Substitutions in a nanobody against a DUF2750 domain-containing protein

The target is a bacterial DUF2750 domain-containing protein.

Target sequence: MKKQNIQNSSYLQRERNFLSTITSEDTFQVIIGNDGSSTLLLWQDEYYMESYLNSCKTPIRLNKVDTVYFLKWMKENHQEMNYAIHPAFGQESPKLSTKELSEKIIEKMESDGDFYDTLRANNLL

Starting nanobody, numbered sequentially along the chain: QLQLVESGGGLVQAGGSMRLSCAASRNVDNDEVGWHRQAPGKQRELVAKIMFSIPNYADSVKGRFTISRDNTKNTVYLQMNSLKVEDTAVYYCAAKILSENKTYWGQGTQVTVSS

Backbone model:
């Protein structure tokens, strides 16, 4: 029920929920979908990923990784990559660059205060 | 424990091609797997790596080398085209295993490019 409300919300609300969830101690993970394009699809929860896949005709390869590991991977892979946060059929799905996405995640972690030492220890600042 | 076994190295003429294989003893689909090389008297350097089915290459090999994986065989490949004498090195497979925070290395395979 409450996940369905996020699924049907605006892009800004989906983005806020994504950033909050992947930086939460209980759900410190990102689900990553690769459909063979230069855009990686990102979800904060399997419910949203499965909702997308049920409507998608393109085969999508999935990985689930720790948020800090994902940040480290992005830092090392500064390529012409784009990222779509919580894509939903029939809605705007803006594409973010590596720089835009990593800055949003790091800023969220810094604002929560508990992650500054973790970011320094992993050379992410 | 993870074991990585490289194969496919040898002697090749400049301008030629060669394919290296790295067989993993278990599933590494969600891990970063790649190739490093070490020429005599030089430091070991990254050549290519793959994670999330997305490759990354050192600038010196872009457009000539291709990394790929076959998850049904737990194997990662390095296709090396347009080989140069400067590509001569021992090539090592490496797997960075996220759940263990550890990097495993293979024994290495020699690639020699003759002019």
């Amino acid at each position: 029920m409450k996940k369905q409300n996020i699924q049907n919300s605006s892009y800004l609300q989906r983005e806020r929920n994504f950033l909050s969830t992947i930086t939460s101690e209980d759900t410190f993970q990102v689900i990553i979908g690769n459909d063979g394009s230069s855009t990686l699809l990102l979800w904060q929860d399997e419910y949203y990923m499965e909702s997308y896949l049920n409507s998608c005709k393109t085969p999508i390869r999935l990985n689930k990784v720790d948020t800090v590991y994902f940040l480290k991977w992005m830092k090392e892979n500064h390529q012409e990559m784009n990222y779509a946060i919580h894509p939903a059929f029939g809605q705007e799905s803006p594409k973010l660059s590596t720089k835009e996405l990593s800055e949003k995640i790091i800023e969220k972690m810094e604002s929560d205060g508990d992650f500054y030492d973790t970011l320094r220890a992993n050379n992410l600042l | 424990q993870l074991q990585l076994v490289e194969s496919g190295g040898g002697l090749v003429q400049a301008g030629g091609s060669m394919r290296l294989s790295c067989a993993a003893s278990r599933n590494v689909d969600n891990d970063e797997v790649g190739w490093h090389r070490q020429a005599p008297g030089k430091q070991r350097e990254l050549v290519a790596k793959i994670m999330f089915s997305i490759p990354n290459y050192a600038d010196s090999v872009k457009g000539r080398f291709t990394i790929s994986r076959d998850n049904t065989k737990n194997t990662v490949y390095l296709q090396m085209n347009s080989l140069k004498v400067e590509d001569t090195a021992v090539y090592y497979c490496a797997a960075k295993i996220l759940s263990e925070n550890k990097t495993y290395w293979g024994q290495g395979t020699q690639v020699t490019v003759s002019s």

Nothing here is measured; the structures and every effect on binding are computed predictions.

Step 1. With S53T in place, predicted binding is weaker than for the starting design, which stays as the baseline. Ser53, in the nanobody's CDR2 loop, hydrogen-bonds to target Arg61 and rests against it. Threonine keeps the hydroxyl but adds a methyl that may crowd the site, although the variant's pose is too uncertain to show this.

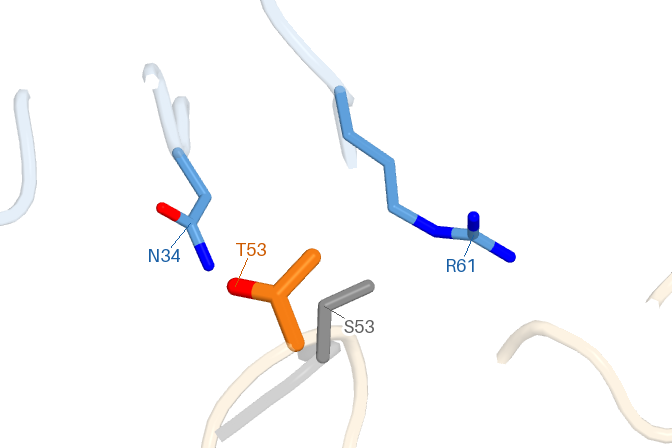
S53T laid onto the earlier pose, with the old side chain gray, the new one orange, and target Asn34 and Arg61 blue. Each close-up shows one of several predicted models, with close polar atoms joined by dashes; the description keeps to bonds found in a majority of the models.

Step 2. For K49N with M51L, the predicted binding outlook is negative. In CDR2, Lys49 only grazes target Glu76 and Asn77, while Met51 lies against the rings of target Tyr69 and Trp73. Branched leucine may fit those rings less well than methionine, but the variant has no reliable pose, and either substitution could be responsible. Neither is kept.

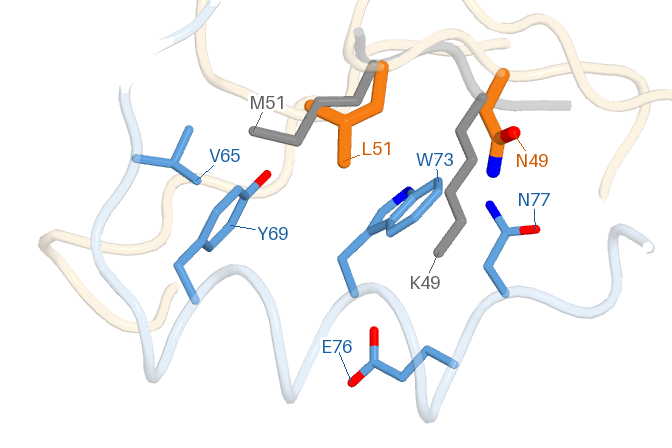
K49N and M51L with target Val65, Tyr69, Trp73, Glu76 and Asn77.

Step 3. Next is N30W, and the predicted call is that it reduces binding. Asn30 in CDR1 hydrogen-bonds to target Asn63. A bulky indole probably cannot stand in for that small amide, and the variant cannot be placed with confidence. Asn30 stays.

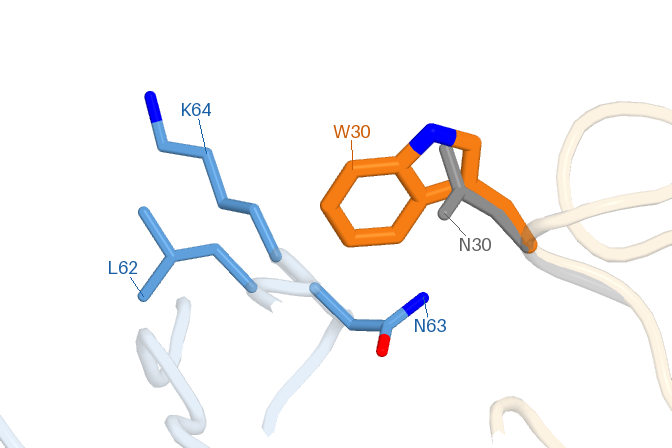
N30W laid onto the earlier pose, beside target Leu62, Asn63 and Lys64.

Step 4. If we introduce N30L and F52T, we expect looser binding. Phe52 in CDR2 nestles among target Ile32, Asn63, Val65 and Trp73, and its backbone hydrogen-bonds to target Asn34. Threonine would fill much less of this largely nonpolar site, and leucine lacks the amide with which Asn30 bonds to target Asn63. Both losses are plausible, but no dependable pose emerges and the pair is dropped.

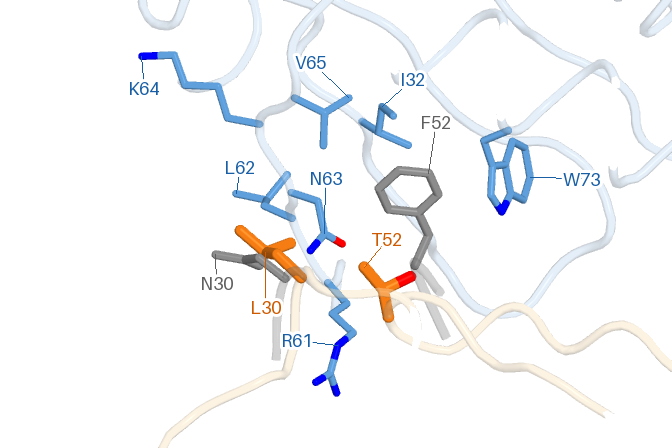
N30L and F52T laid onto the earlier pose, with target residues including Ile32, Asn63, Val65 and Trp73.

Step 5. The computed effect of M51Q with S99R, judged against the baseline, is an improvement. Where Met51 simply leaned on target Tyr69 and Trp73, Gln51 hydrogen-bonds to both and still lies against the tryptophan. Each of these aromatic side chains has a polar group, which likely suits an amide of about methionine's length. In CDR3, Ser99 had no lasting contact, whereas Arg99 forms a salt bridge with target Asp66.

Elsewhere, the backbones of binder Asp29 and Asn30 gain hydrogen bonds to target Asn63 and Tyr69, respectively, and Asn30 meets target Val65. Binder Ser53 loses its bond to Arg61, and Leu98 leaves Val65. The gain cannot be assigned to one substitution, and both enter the baseline.

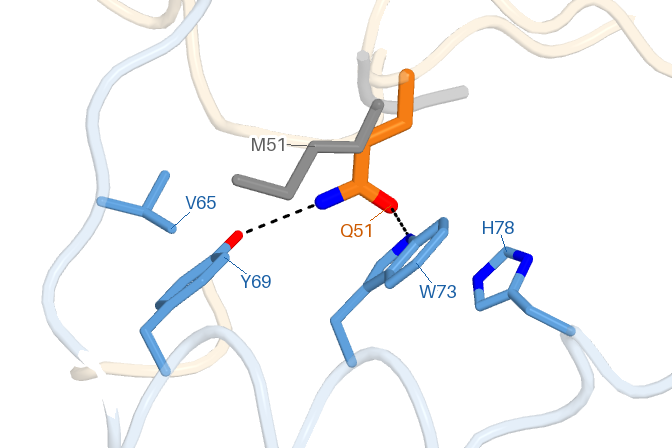
M51Q with target Val65, Tyr69, Trp73 and His78.

Step 6. The thing to know about L98Y is that it leaves predicted binding about where it is. Leu98 in CDR3 touches target Tyr69. Tyrosine keeps that contact, extends to target Trp73 and Glu76, and hydrogen-bonds to the glutamate. The extra contacts bring no evident benefit, so the baseline retains leucine.

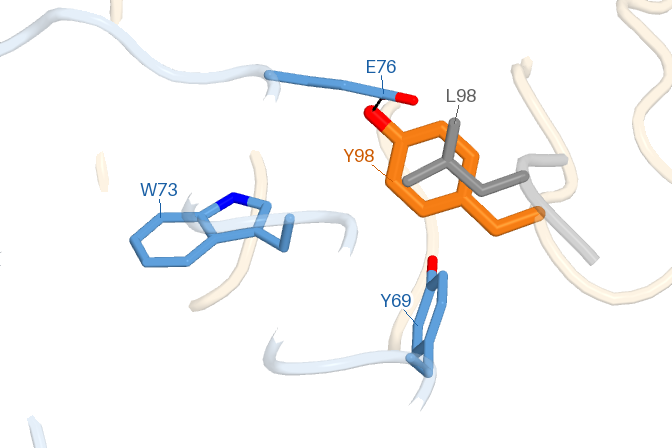
L98Y with target Tyr69, Trp73 and Glu76.

Step 7. With D31L and L98R in place, modelled binding is far weaker than for the baseline. Both original residues engage target Tyr69, Asp31 in CDR1 by a hydrogen bond and Leu98 by nonpolar contact. The pair removes the bonding group from one position and puts a charge at the other. Either might explain why no convincing pose is found, and both are discarded.

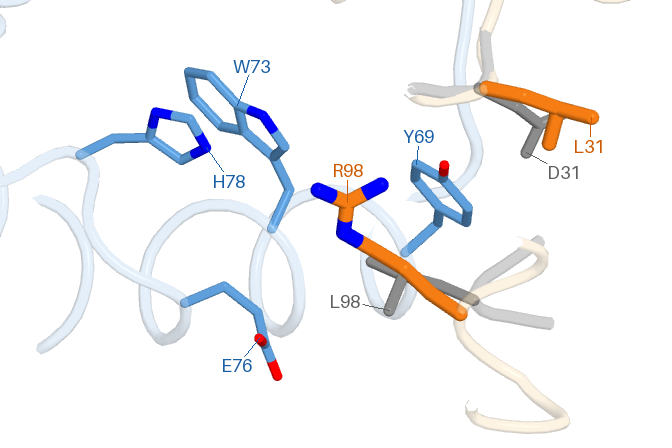
D31L and L98R laid onto the earlier pose, near target Tyr69, Trp73, Glu76 and His78.

Step 8. For Q51E with I54V, the predicted call is sharply reduced binding. Gln51 bonds to target Tyr69 and Trp73, while Ile54 in CDR2 sits on a hydrophobic patch of target Leu40, Trp73 and Met81. Glutamate loses the amide's hydrogen-bond donor and brings a charge that may be costly to bury; valine trims away one carbon. The pose is uncertain, the two effects are not separated here, and the baseline stands.

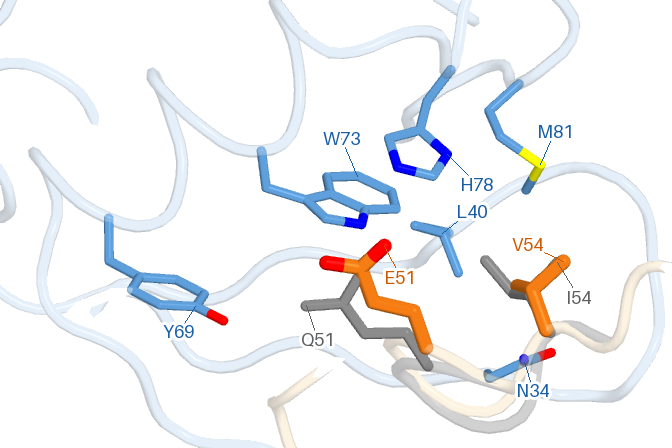
Q51E and I54V laid onto the earlier pose, with target residues including Leu40, Tyr69, Trp73 and Met81.

Step 9. If we introduce F52L, we expect much looser binding. Leucine still reaches target Asn63 and Trp73, but gives up Phe52's contacts with Ile32 and Val65 and the backbone bond to Asn34. Binder Asp31 also loses its bond to target Tyr69. This lone substitution suggests that hydrophobicity is not enough, and that the site needs the breadth of the ring. Phe52 stays.

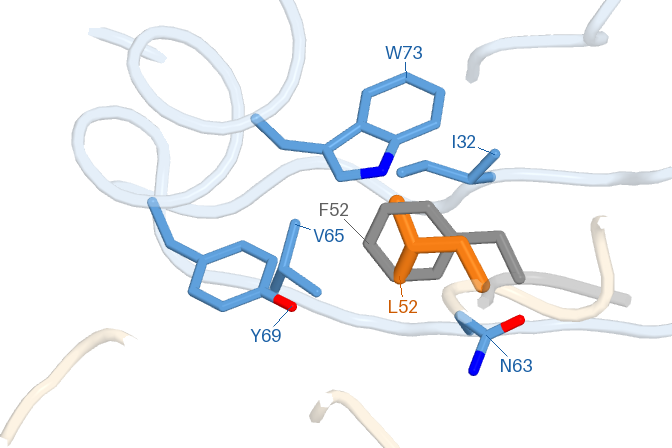
F52L among target Ile32, Asn63, Val65, Tyr69 and Trp73.

Step 10. Against the baseline, the computed effect of D29L with Q51V is a reduction in binding. Position 29 in CDR1 bonds to target Asn63 through its backbone, and leucine preserves this. Val51 still touches target Trp73 but cannot make glutamine's two hydrogen bonds. The bonds from binder Asn30 and Asp31 to target Tyr69 also disappear, as does the Arg99 salt bridge. The contacts point toward position 51 without isolating it, and neither substitution is kept.

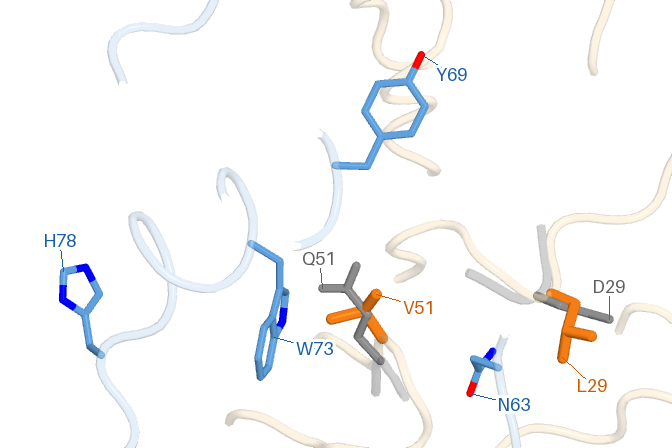
D29L and Q51V with target Asn63, Tyr69, Trp73 and His78.

Step 11. The thing to know about I54V with L98Y is that the pair strengthens the predicted interaction. Val54 covers target Leu40, Trp73 and Met81, just as isoleucine did. Tyr98 keeps leucine's contact with target Tyr69, and this time lies against target Asp66 and hydrogen-bonds to it. Binder Asn30 and Asp31 lose their bonds to Tyr69, and Ser53 parts from target Arg61.

Since L98Y alone is neutral on the same baseline in step 6, valine appears to contribute, by itself or together with tyrosine. Perhaps the smaller residue lets the loops settle differently. This also makes Q51E the likelier cause of the loss in step 8. Both I54V and L98Y join the baseline.

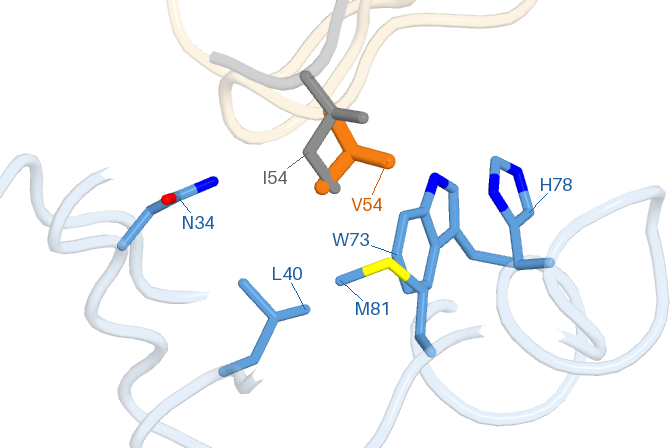
I54V with target Asn34, Leu40, Trp73, His78 and Met81.

Step 12. With N30T and S53T in place, predicted binding is far weaker than for the baseline. Asn30 now bonds to target Asn63 and the Lys64 backbone while touching Val65. Ser53 rests against target Asn34 and bonds to it through its own backbone. Threonine branches close to the main chain and may suit neither spot, consistent with step 1, though there is no trustworthy pose to inspect. The pair is dropped.

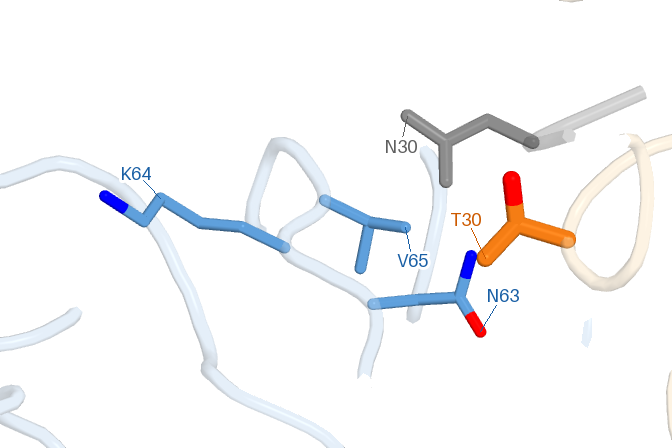
N30T beside target Asn63, Lys64 and Val65.

Step 13. For F52V with V54I, the modelled binding outlook is strongly negative. Phe52 by now touches target Tyr69 as well as Ile32, Asn63, Val65 and Trp73, and Val54 occupies the neighbouring hydrophobic patch. The variant's placement is unresolved. Because Ile54 is accommodated in earlier designs, losing the ring is probably the larger problem. The baseline is unchanged.

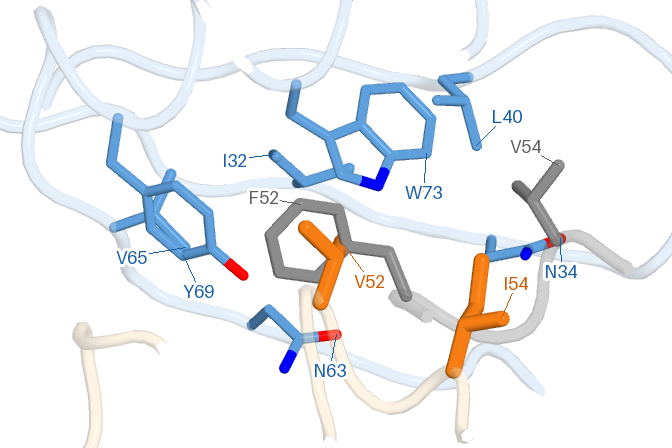
F52V and V54I with target residues including Ile32, Leu40, Val65, Tyr69 and Trp73.

Step 14. Next are S53R and N56D, and the predicted call is greatly reduced binding. Ser53 sits close against target Asn34, where arginine may lack room. Asn56, also in CDR2, only brushes target Asn77 and His78, and aspartate would add a charge there. Without a credible pose the cause stays open, and neither is carried forward.

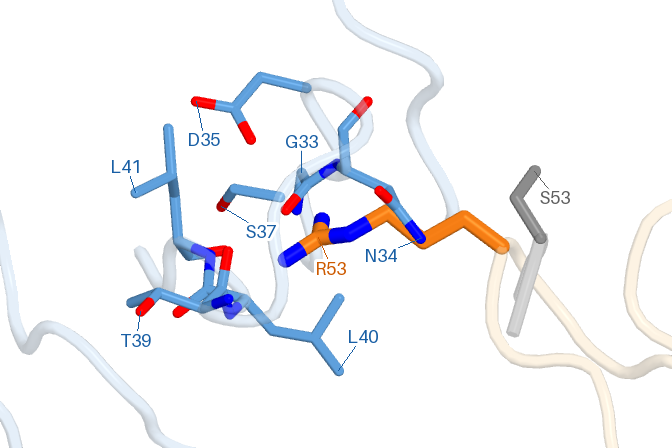
S53R laid onto the earlier pose, with target residues including Asn34, Asp35, Ser37 and Leu40.

Step 15. If we introduce I97V, we expect tighter binding. Neither isoleucine nor valine at this CDR3 position makes a persistent contact with the target, but binder Gln51 now also lies against target Tyr69. The contacts do not really explain the gain, which may come indirectly from the shape of the loop. Val97 enters the baseline.

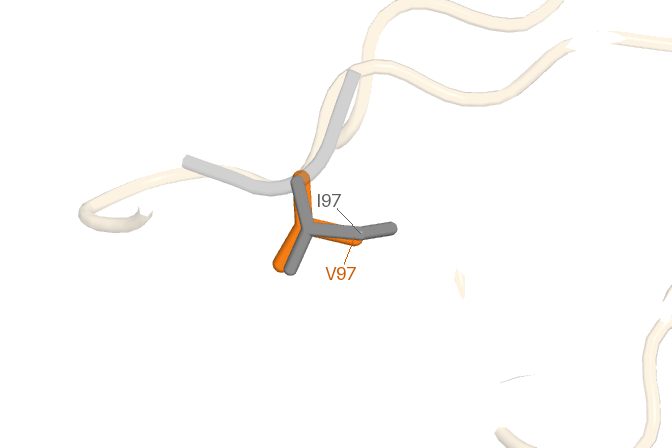
I97V, with no target residue near enough to be drawn.

Step 16. The computed effect of N30E with Q51M, judged against the baseline, is a reduction in binding. Glu30 only skims target Lys64, giving up asparagine's two hydrogen bonds and its contact with target Val65. Met51 touches target Trp73 but lacks glutamine's bonds to it and to Tyr69.

The pose shifts. Binder Lys96 gains a salt bridge with target Glu76, and binder Tyr98 and Arg99 meet target Lys72 and Tyr69, respectively. Meanwhile, binder Phe52 leaves target Tyr69, Tyr98 leaves target Val65, and Asn56 loses a bond to the target's Asn77 backbone. The new contacts apparently do not make up for the old, and the pair is not kept.

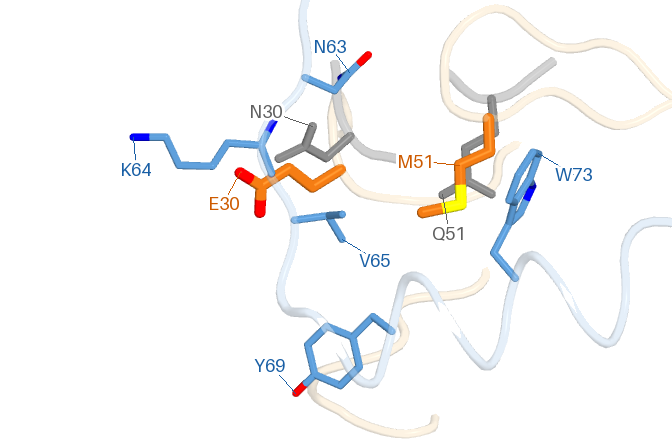
N30E and Q51M with target Asn63, Lys64, Val65, Tyr69 and Trp73.

Step 17. The thing to know about D29H with F52T is that the pair greatly weakens the predicted interaction. Asp29 bonds to target Asn63 through its backbone, which histidine could in principle also do. Threonine cannot span the surface that Phe52 covers and seems the likelier cause, though the complex is too uncertain to confirm it. The baseline stands.

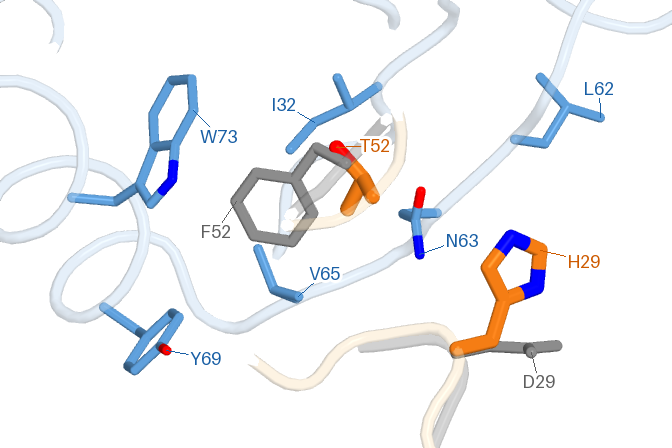
D29H and F52T laid onto the earlier pose, with target residues including Ile32, Asn63, Val65 and Trp73.

Step 18. With F52S and V54W in place, modelled binding is far weaker than for the baseline. The nanobody takes a different pose, in which Ser52 touches target Asn63 and bonds to it and to the Lys64 backbone. Trp54 abandons the Leu40, Trp73 and Met81 patch for target Asn63 and Val65, part of Phe52's former site. A ring supplied from another position seemingly cannot replace the original arrangement, and both substitutions are dropped.

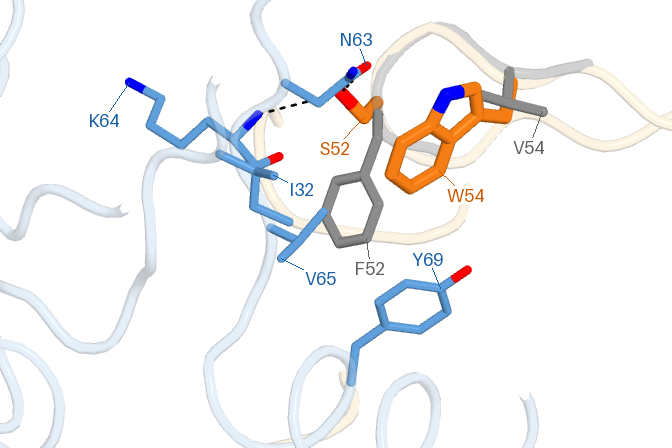
F52S and V54W, with the old binder laid onto the new pose, near target Ile32, Asn63, Lys64, Val65 and Tyr69.

The best design overall is the baseline from step 15, carrying M51Q, I54V, I97V, L98Y and S99R. It is predicted to bind far better than the start, and its interface is modelled with confidence.

Final sequence: QLQLVESGGGLVQAGGSMRLSCAASRNVDNDEVGWHRQAPGKQRELVAKIQFSVPNYADSVKGRFTISRDNTKNTVYLQMNSLKVEDTAVYYCAAKVYRENKTYWGQGTQVTVSS

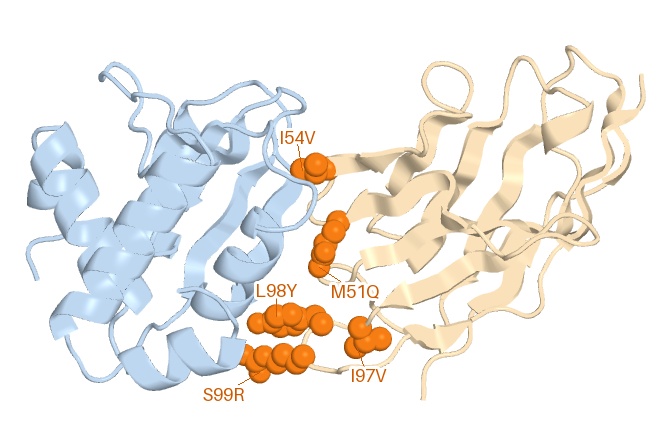
The whole final complex, with the target pale blue, the binder pale orange, and side chains that differ from the start as orange spheres.

For this target, the predictions favor a binder whose CDR2 covers the surface around target Val65, Tyr69 and Trp73. They favor phenylalanine at 52, since every variant without it fares worse, and a neutral glutamine at 51 to hydrogen-bond to both target aromatics. Beside these belong a small serine at 53 against target Asn34 and a compact hydrophobic residue at 54, with valine preferred in the company of Tyr98.

In the flanking loops, they favor Asn30 for its bonds to target Asn63 and the Lys64 backbone, and Tyr98 and Arg99 converging on target Asp66, though each of the latter two arrives as half of a pair. Val97 helps without a steady contact of its own. They argue against shrinking position 52, enlarging 53, or exchanging the amides at 30 and 51 for nonpolar or acidic side chains, with much of that evidence coming from paired substitutions. Extra contacts alone are no reason to expect tighter binding.